Side-chain swaps in a minibinder for bacterial GTP pyrophosphokinase

The target is a bacterial GTP pyrophosphokinase, possibly a single domain of it.

Target sequence: MTKEEQLHRAIKIAVKAHKGQKDKYDAPYIDHVLRVSNLGKTLDEKIVGALHDVIEDSDFTLADLAYEGFPPHIVEAVRCITKTDDEEDYDILIQRIETSPLAIAVKINDLTDNMDLKRMPRLLAERDLKRFNKYIKYYRYLTDKY

Starting minibinder sequence: HHRHPQQQREAVLIMILHVLGLIDDPELSDEELDEEFEGLIERRKHNFTEEDLAEIRRVFVEENAAWKREHGGPRRQQ

Structure prediction before any mutation:
Amino acid sequence: MTKEEQLHRAIKIAVKAHKGQKDKYDAPYIDHVLRVSNLGKTLDEKIVGALHDVIEDSDFTLADLAYEGFPPHIVEAVRCITKTDDEEDYDILIQRIETSPLAIAVKINDLTDNMDLKRMPRLLAERDLKRFNKYIKYYRYLTDKY
Amino acid sequence: HHRHPQQQREAVLIMILHVLGLIDDPELSDEELDEEFEGLIERRKHNFTEEDLAEIRRVFVEENAAWKREHGGPRRQQ
Repeated sequence: MTKEEQLHRAIKIAVKAHKGQKDKYDAPYIDHVLRVSNLGKTLDEKIVGALHDVIEDSDFTLADLAYEGFPPHIVEAVRCITKTDDEEDYDILIQRIETSPLAIAVKINDLTDNMDLKRMPRLLAERDLKRFNKYIKYYRYLTDKY
Repeated sequence: HHRHPQQQREAVLIMILHVLGLIDDPELSDEELDEEFEGLIERRKHNFTEEDLAEIRRVFVEENAAWKREHGGPRRQQ
């Protein structure tokens, strides 16, 4: 399966996996996913970007990705970037991401999209400030180190 | 706002692949698919030229018609 075929398959999976899902601003969640894909500088980054929330947000599994024919380094990057549960310490997630250069690049793109204030439908509230400060902290950590 | 020409072509490709993913969903009725497509165009139109949007719409019309030929007719009713 060529990288271009992998990207096509990744996006088809993501569209299905995120069907009907909304972000915190009530916009279709697939839009976030494909913006993260589009920020990828390589086809691998675009592929993992498209898949980065598929395991977390659907019934699709890492075994399913391997069965679809994605290479081991793609499956591993998706594993690294996937939270183990909703309560996972963000420091632990980032430490796991740091074991995969591909997951690092995609997480930087994910944080970039999450910090895009132009999509805010209202003025910032206190809870928004806490969330954005978290994104800024880890974005700076990753971009300074890598 | 302004993209490098290569970045613009990549964005069009990803948009087309999104549209193909919508068409491939057998659970969407004709009305639901049209609504999803038009909503997608409306949300993303500021990222594309009119020429790009026309290309994306042409792909939608052609590929949905091809899907209907392969599946023996219109999509399931709501």

Every structure and every gain or loss in binding described here is a computational prediction, untested by experiment.

1. The starting design is the first parent sequence, the running best from which each variant is made and against which it is judged. The swap is Leu17 to Val in the binder's first helix, where leucine rests against target Leu7, His8 and Ile11. The variant is a far poorer predicted binder and is set aside. The binder sits differently on the target, and Val17 meets Val15 and Leu34 instead. The shorter, β-branched side chain probably cannot fill the patch that helps hold the original arrangement.

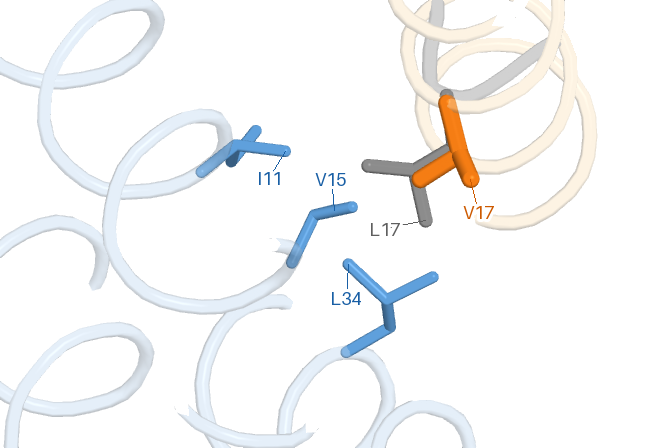
Leu17 to Val, with the old binder overlaid on the new pose, the old side chain in gray, the new one in orange, and target Ile11, Val15 and Leu34 in blue. Each close-up shows one of several predicted models, with close polar atoms joined by dashes; a bond that most other predictions lack is treated as absent in the text.

2. The swap His18 to Ala changes the next residue along the binder helix, whose ring lies against target Val15, Ile30 and Leu34. This variant comes out ahead in the prediction and becomes the parent sequence. Ala18 touches only Leu34, while binder Arg43 now nestles against its salt-bridge partner, target Asp31. Removing a bulky, polar ring from a hydrophobic surface may let the binder settle more comfortably, even though its Arg44 ends up near the like-charged target Arg35.

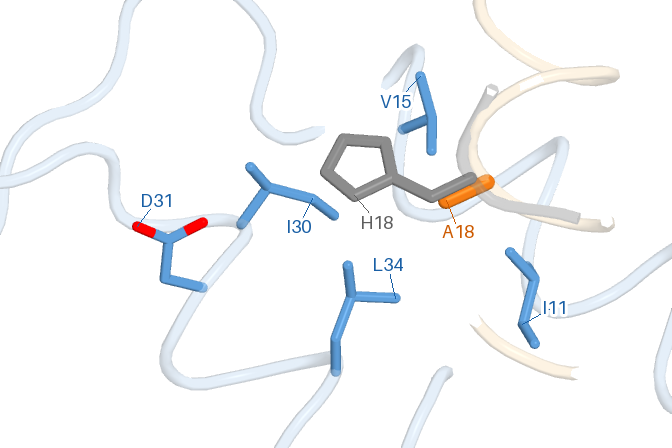
His18 to Ala, shown with target Ile11, Val15, Ile30, Asp31 and Leu34.

3. Ala18 to Phe puts an aromatic ring in place of the methyl group that touches target Leu34. The variant scores below the parent sequence, so alanine stays. Phe18 reaches target Ile11, Val15, Val33 and Leu34, but packing is lost between binder Glu10 and target Lys46, and between binder Ile14 and target Ser37. Since both histidine and phenylalanine trail alanine, size looks more important here than polarity.

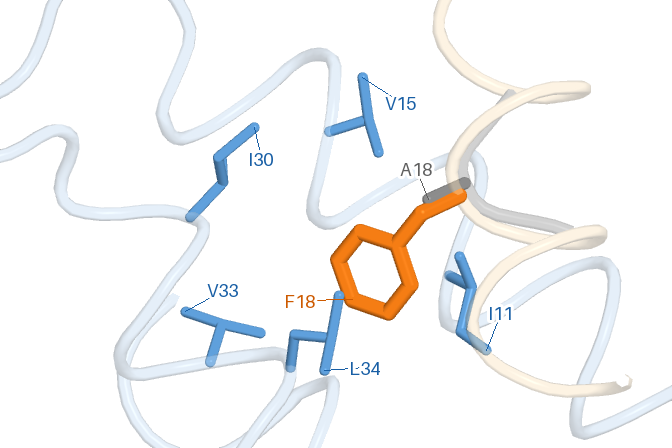
Ala18 to Phe among target Ile11, Val15, Ile30, Val33 and Leu34.

4. This variant combines Arg3 to Pro with Leu17 to Arg. Binder Arg3, in the N-terminal loop, only grazes target Asn38, whereas Leu17 covers target Leu7, His8 and Ile11. The pair comes out far behind in the prediction and is dropped. Pro3 makes no lasting contact. Arg17 keeps leucine's neighbors and adds a salt bridge to target Glu4, while binder Ile14 leaves target Ser37. Placing a charge on a largely hydrophobic patch may cost more than the bridge repays, although the proline could share the blame.

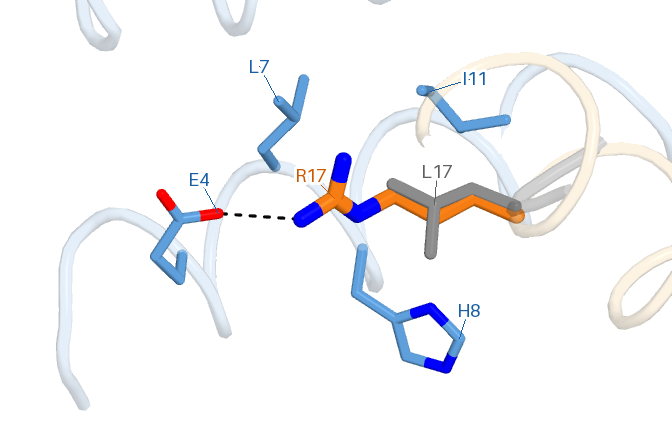
Leu17 to Arg beside target Glu4, Leu7, His8 and Ile11.

5. Arg43 to Asn alters the binder's second helix, where arginine lies against target Pro28 and Asp31 and forms a salt bridge with the latter. The result is a much poorer predicted binder, and the parent sequence stands. Asn43 still touches Pro28 but no longer engages Asp31. A short, neutral amide presumably lacks both the reach and the charge that suit this acidic site.

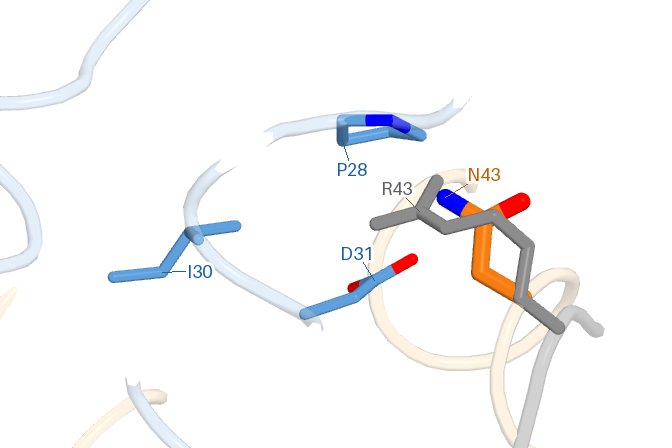
Arg43 to Asn, with target Pro28, Ile30 and Asp31.

6. Ile14 to Tyr is paired with Asp25 to Gln. In the binder's first helix, Ile14 contacts target Leu34, Ser37 and Asn38, and in the following loop Asp25 forms a salt bridge with target Lys19. The variant scores far below the parent sequence, and neither swap is kept. Tyr14 hydrogen-bonds to Ser37 and touches target Ile11, Asn38 and Lys46, but binder Glu10 and Ala18 lose their packing, and Gln25 has no salt bridge. Crowding by the ring, loss of the charge pair, or both could be responsible.

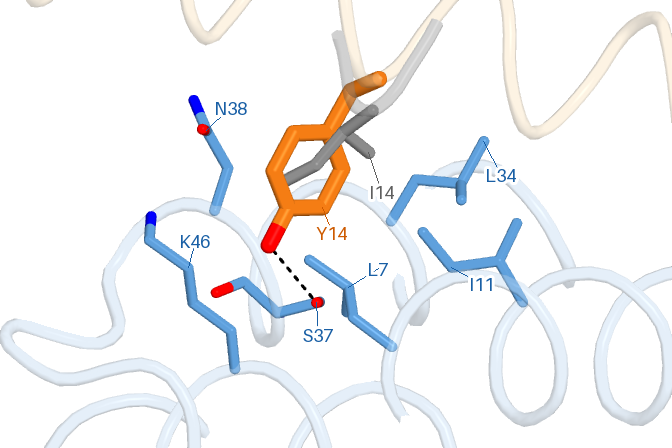
Ile14 to Tyr among target Leu7, Ile11, Leu34, Ser37, Asn38 and Lys46.

7. Leu40 to Val shortens a residue in the binder's second helix that only brushes target Asp31 and Leu34. The variant comes out behind in the prediction, so leucine remains. Val40 has no consistent contact with the target. So small a loss of contact hardly explains the result, and valine's weaker preference for helices may contribute.

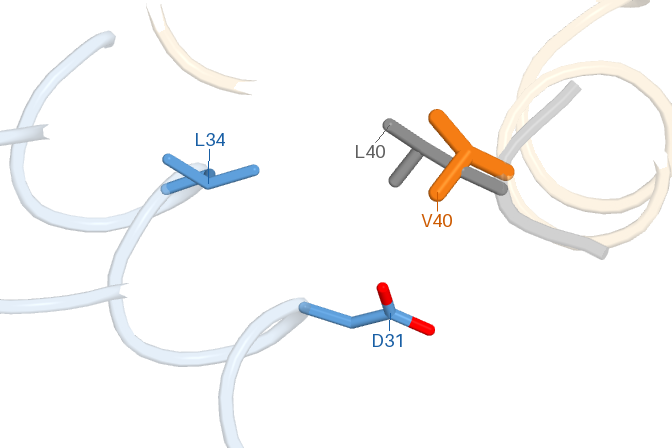
Leu40 to Val, shown with target Asp31 and Leu34.

8. Leu17 to Phe is made together with Leu28 to Gln. Binder Leu17 sits on target Leu7, His8 and Ile11, while the loop residue Leu28 just reaches target Lys19. This variant is a better predicted binder, and both swaps pass into the parent sequence. Phe17 holds the same patch and extends to target Glu4, whereas Gln28 stays at the fringe of Lys19. Binder Arg44 takes over from Ile14 against target Leu34 and is no longer close to target Arg35. Broader coverage by the ring is a plausible cause, but neither swap is tested alone.

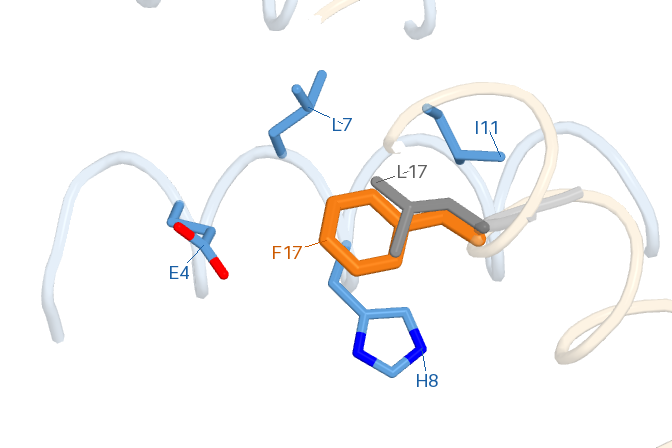
Leu17 to Phe beside target Glu4, Leu7, His8 and Ile11.

9. Glu10 to Met replaces a residue in the binder's first helix that leans on target Lys46 and pairs with its charge. The variant scores about level with the parent sequence, which is retained. Met10 keeps the contact with Lys46 and adds one with target Leu43, while binder Ile14 slips off target Ser37. New hydrophobic contact may roughly make up for the missing salt bridge.

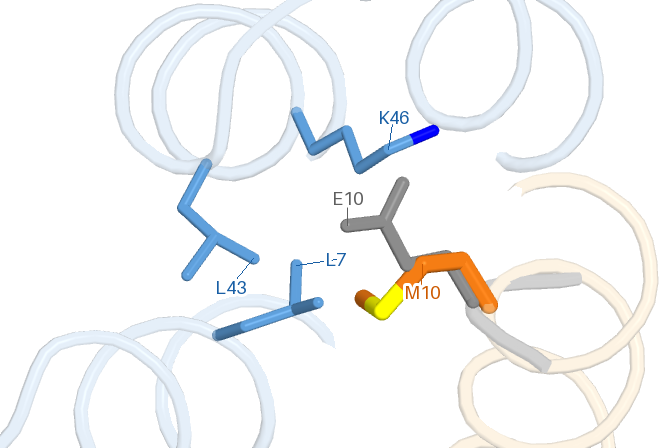
Glu10 to Met, with target Leu7, Leu43 and Lys46.

10. Glu10 to Met returns, now alongside Phe17 to Met. The glutamate pairs with target Lys46, and the phenylalanine spans target Glu4, Leu7, His8 and Ile11. Predicted binding is essentially unchanged, and the swaps are not adopted. Met10 again meets target Leu43 and Lys46, and Met17 covers Leu7, His8 and Ile11 without reaching Glu4. Because Glu10 to Met is neutral alone, methionine appears to be an adequate occupant of position 17, suggesting that an aromatic ring is not essential.

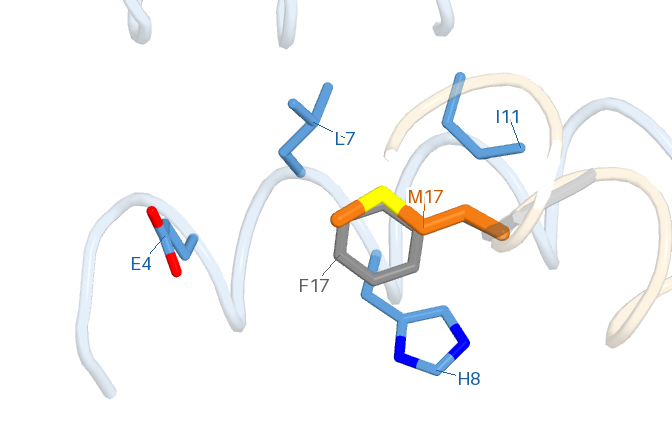
Phe17 to Met beside target Glu4, Leu7, His8 and Ile11.

11. Leu22 to Ile and Asp24 to Glu both fall near the end of the binder's first helix. Leu22 rests on target Val15, and Asp24 forms a salt bridge with target Lys12. The prediction puts this variant roughly even with the parent sequence, which stays as it is. Glu24 preserves the bridge, Ile22 only skims Val15, and target Lys19 gains a hydrogen bond from binder Gln28 and a salt bridge from binder Glu36. Either acid seems able to serve the flexible Lys12.

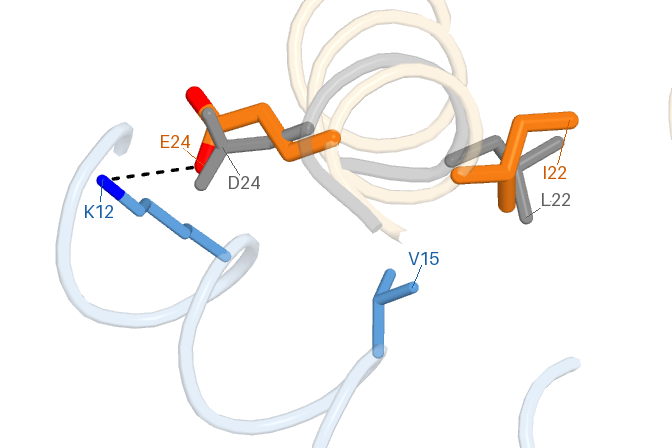
Asp24 to Glu and Leu22 to Ile, with target Lys12 and Val15.

12. Leu22 to Gln puts a polar side chain where the binder's leucine meets target Val15. The variant is neither a better nor a poorer predicted binder to any clear degree, and leucine is kept. Gln22 makes only glancing contact with Val15, while binder Gln28 and Glu36 again engage target Lys19. Either the Val15 contact is worth little or these polar interactions compensate for it.

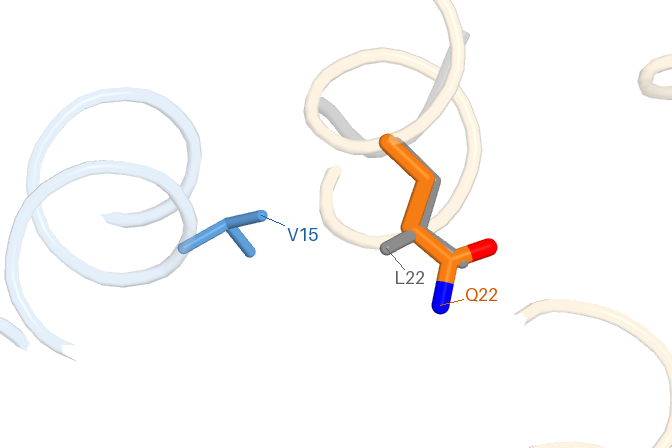
Leu22 to Gln next to target Val15.

13. Arg43 to Asn is repeated, this time in the parent sequence carrying Phe17 and Gln28. Here too the arginine touches target Pro28 and forms a salt bridge with target Asp31. The variant scores below its parent and is discarded. Asn43 hydrogen-bonds to Asp31, and the neighboring binder Arg44 picks up a salt bridge to the same residue. These substitutes may explain why the setback is smaller than in variant 5, though they apparently cannot replace Arg43.

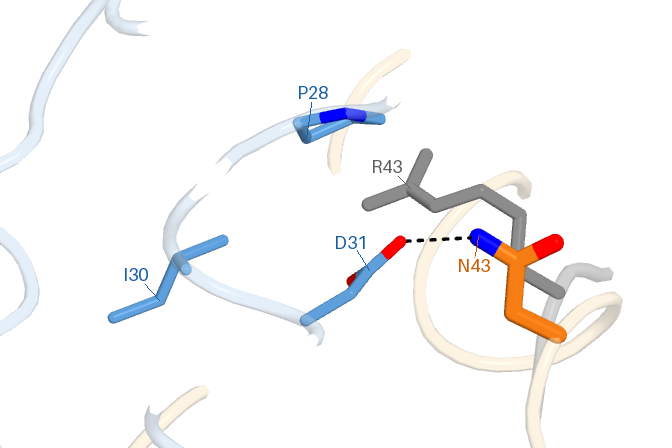
Arg43 to Asn, shown with target Pro28, Ile30 and Asp31.

14. Arg43 to Ile exchanges the same arginine, with its contacts to target Pro28 and Asp31, for a branched hydrocarbon. This variant comes out far behind in the prediction, and arginine stays. Ile43 scarcely reaches Asp31, and binder Arg44 forms a salt bridge with that aspartate while giving up target Leu34. The likely problem is that isoleucine offers a carboxylate neither an opposite charge nor a side-chain hydrogen bond.

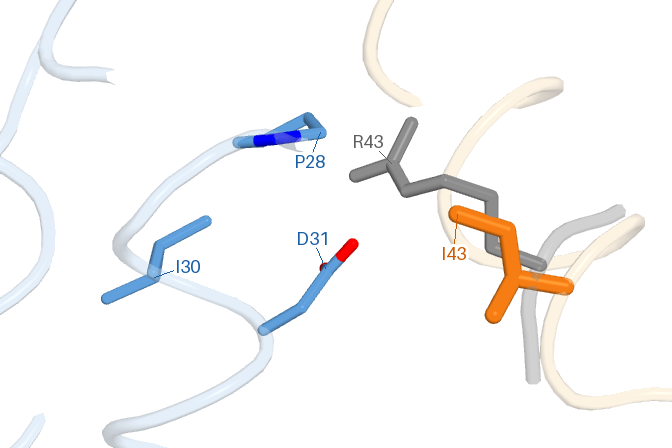
Arg43 to Ile near target Pro28, Ile30 and Asp31.

15. Asn47 to Asp adds a negative charge farther along the binder's second helix, at a position with no persistent target contact. The variant scores about the same as the parent sequence and is not carried forward. Asp47 also stays clear of the target, which probably accounts for the tolerance. Binder Arg44 loses its contact with target Leu34 at no evident cost.

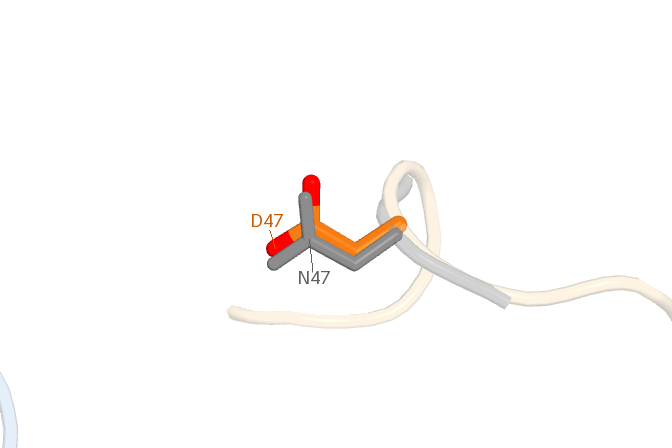
Asn47 to Asp, with no target residue near enough to be drawn.

16. Ile14 to Met changes a binder residue that now lies among target Ile11, Ser37, Asn38 and Lys46. The variant is a poorer predicted binder, so isoleucine is retained. Met14 keeps Ile11, Ser37 and Asn38 but loses Lys46, and binder Arg44 leaves target Leu34. Compact, branched isoleucine may fit this spot more closely than a flexible chain, which also gives up more freedom on binding.

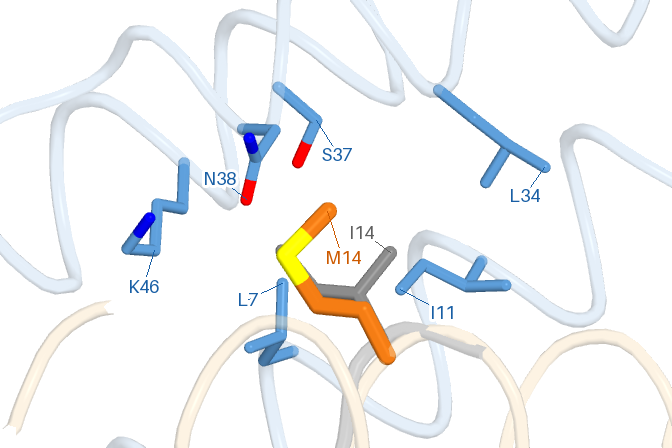
Ile14 to Met among target Leu7, Ile11, Leu34, Ser37, Asn38 and Lys46.

17. Arg43 to His places an imidazole ring where the binder's arginine lies against target Pro28 and pairs with target Asp31. The variant comes out behind in the prediction, leaving the parent sequence unchanged. His43 touches both residues and hydrogen-bonds to Asp31, and binder Arg44 supplies a salt bridge to it. Since the packing survives and histidine is mostly uncharged at neutral pH, the missing ingredient is probably a positive charge at position 43 itself.

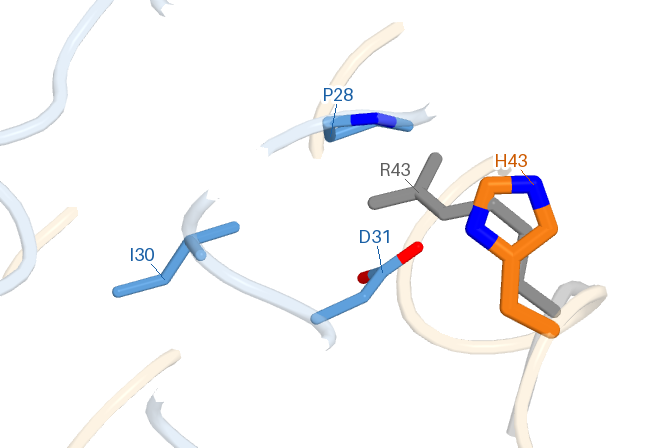
Arg43 to His, with target Pro28, Ile30 and Asp31.

The best design of the series is variant 8, which differs from the start by Leu17 to Phe, His18 to Ala and Leu28 to Gln. It is a far better predicted binder than the starting design, and its interface is modelled with confidence.

Final sequence: HHRHPQQQREAVLIMIFAVLGLIDDPEQSDEELDEEFEGLIERRKHNFTEEDLAEIRRVFVEENAAWKREHGGPRRQQ

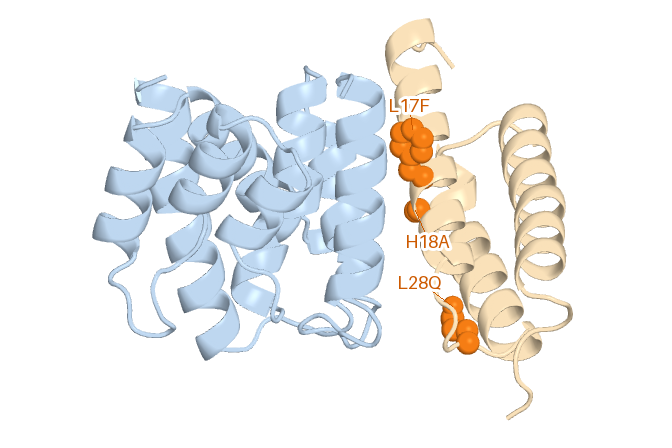
The whole final complex, with the target in pale blue, the binder in pale orange and the side chains that differ from the start as orange spheres.

Against this target, the predictions favor a helix whose positions 14, 17 and 18 are nonpolar and closely matched in size to the surface they meet. Binder position 17 needs a sizeable hydrophobic side chain over target Leu7, His8 and Ile11. Phenylalanine is in the best design and methionine appears comparable, whereas valine fares much worse, as does arginine in a double swap. Position 18 does best with alanine against target Leu34, and both rings tried there fall behind. Position 14 favors isoleucine, near target Ile11, Ser37 and Asn38, over methionine and possibly tyrosine.

On the second helix, the predictions consistently prefer Arg43 opposite target Asp31, and they prefer leucine to valine at position 40. The best design also pairs its Glu10, Asp24 and Asp25 with target Lys46, Lys12 and Lys19, respectively. Methionine can stand in at 10 and glutamate at 24, while the value of Asp25 is not tested separately. Binder positions 22 and 47 tolerate the swaps tried. The changes to avoid are added bulk at 18, a short side chain at 17 and loss of the positive charge at 43. Extra local contacts are no guarantee of better predicted binding, particularly when packing is lost elsewhere along the helix.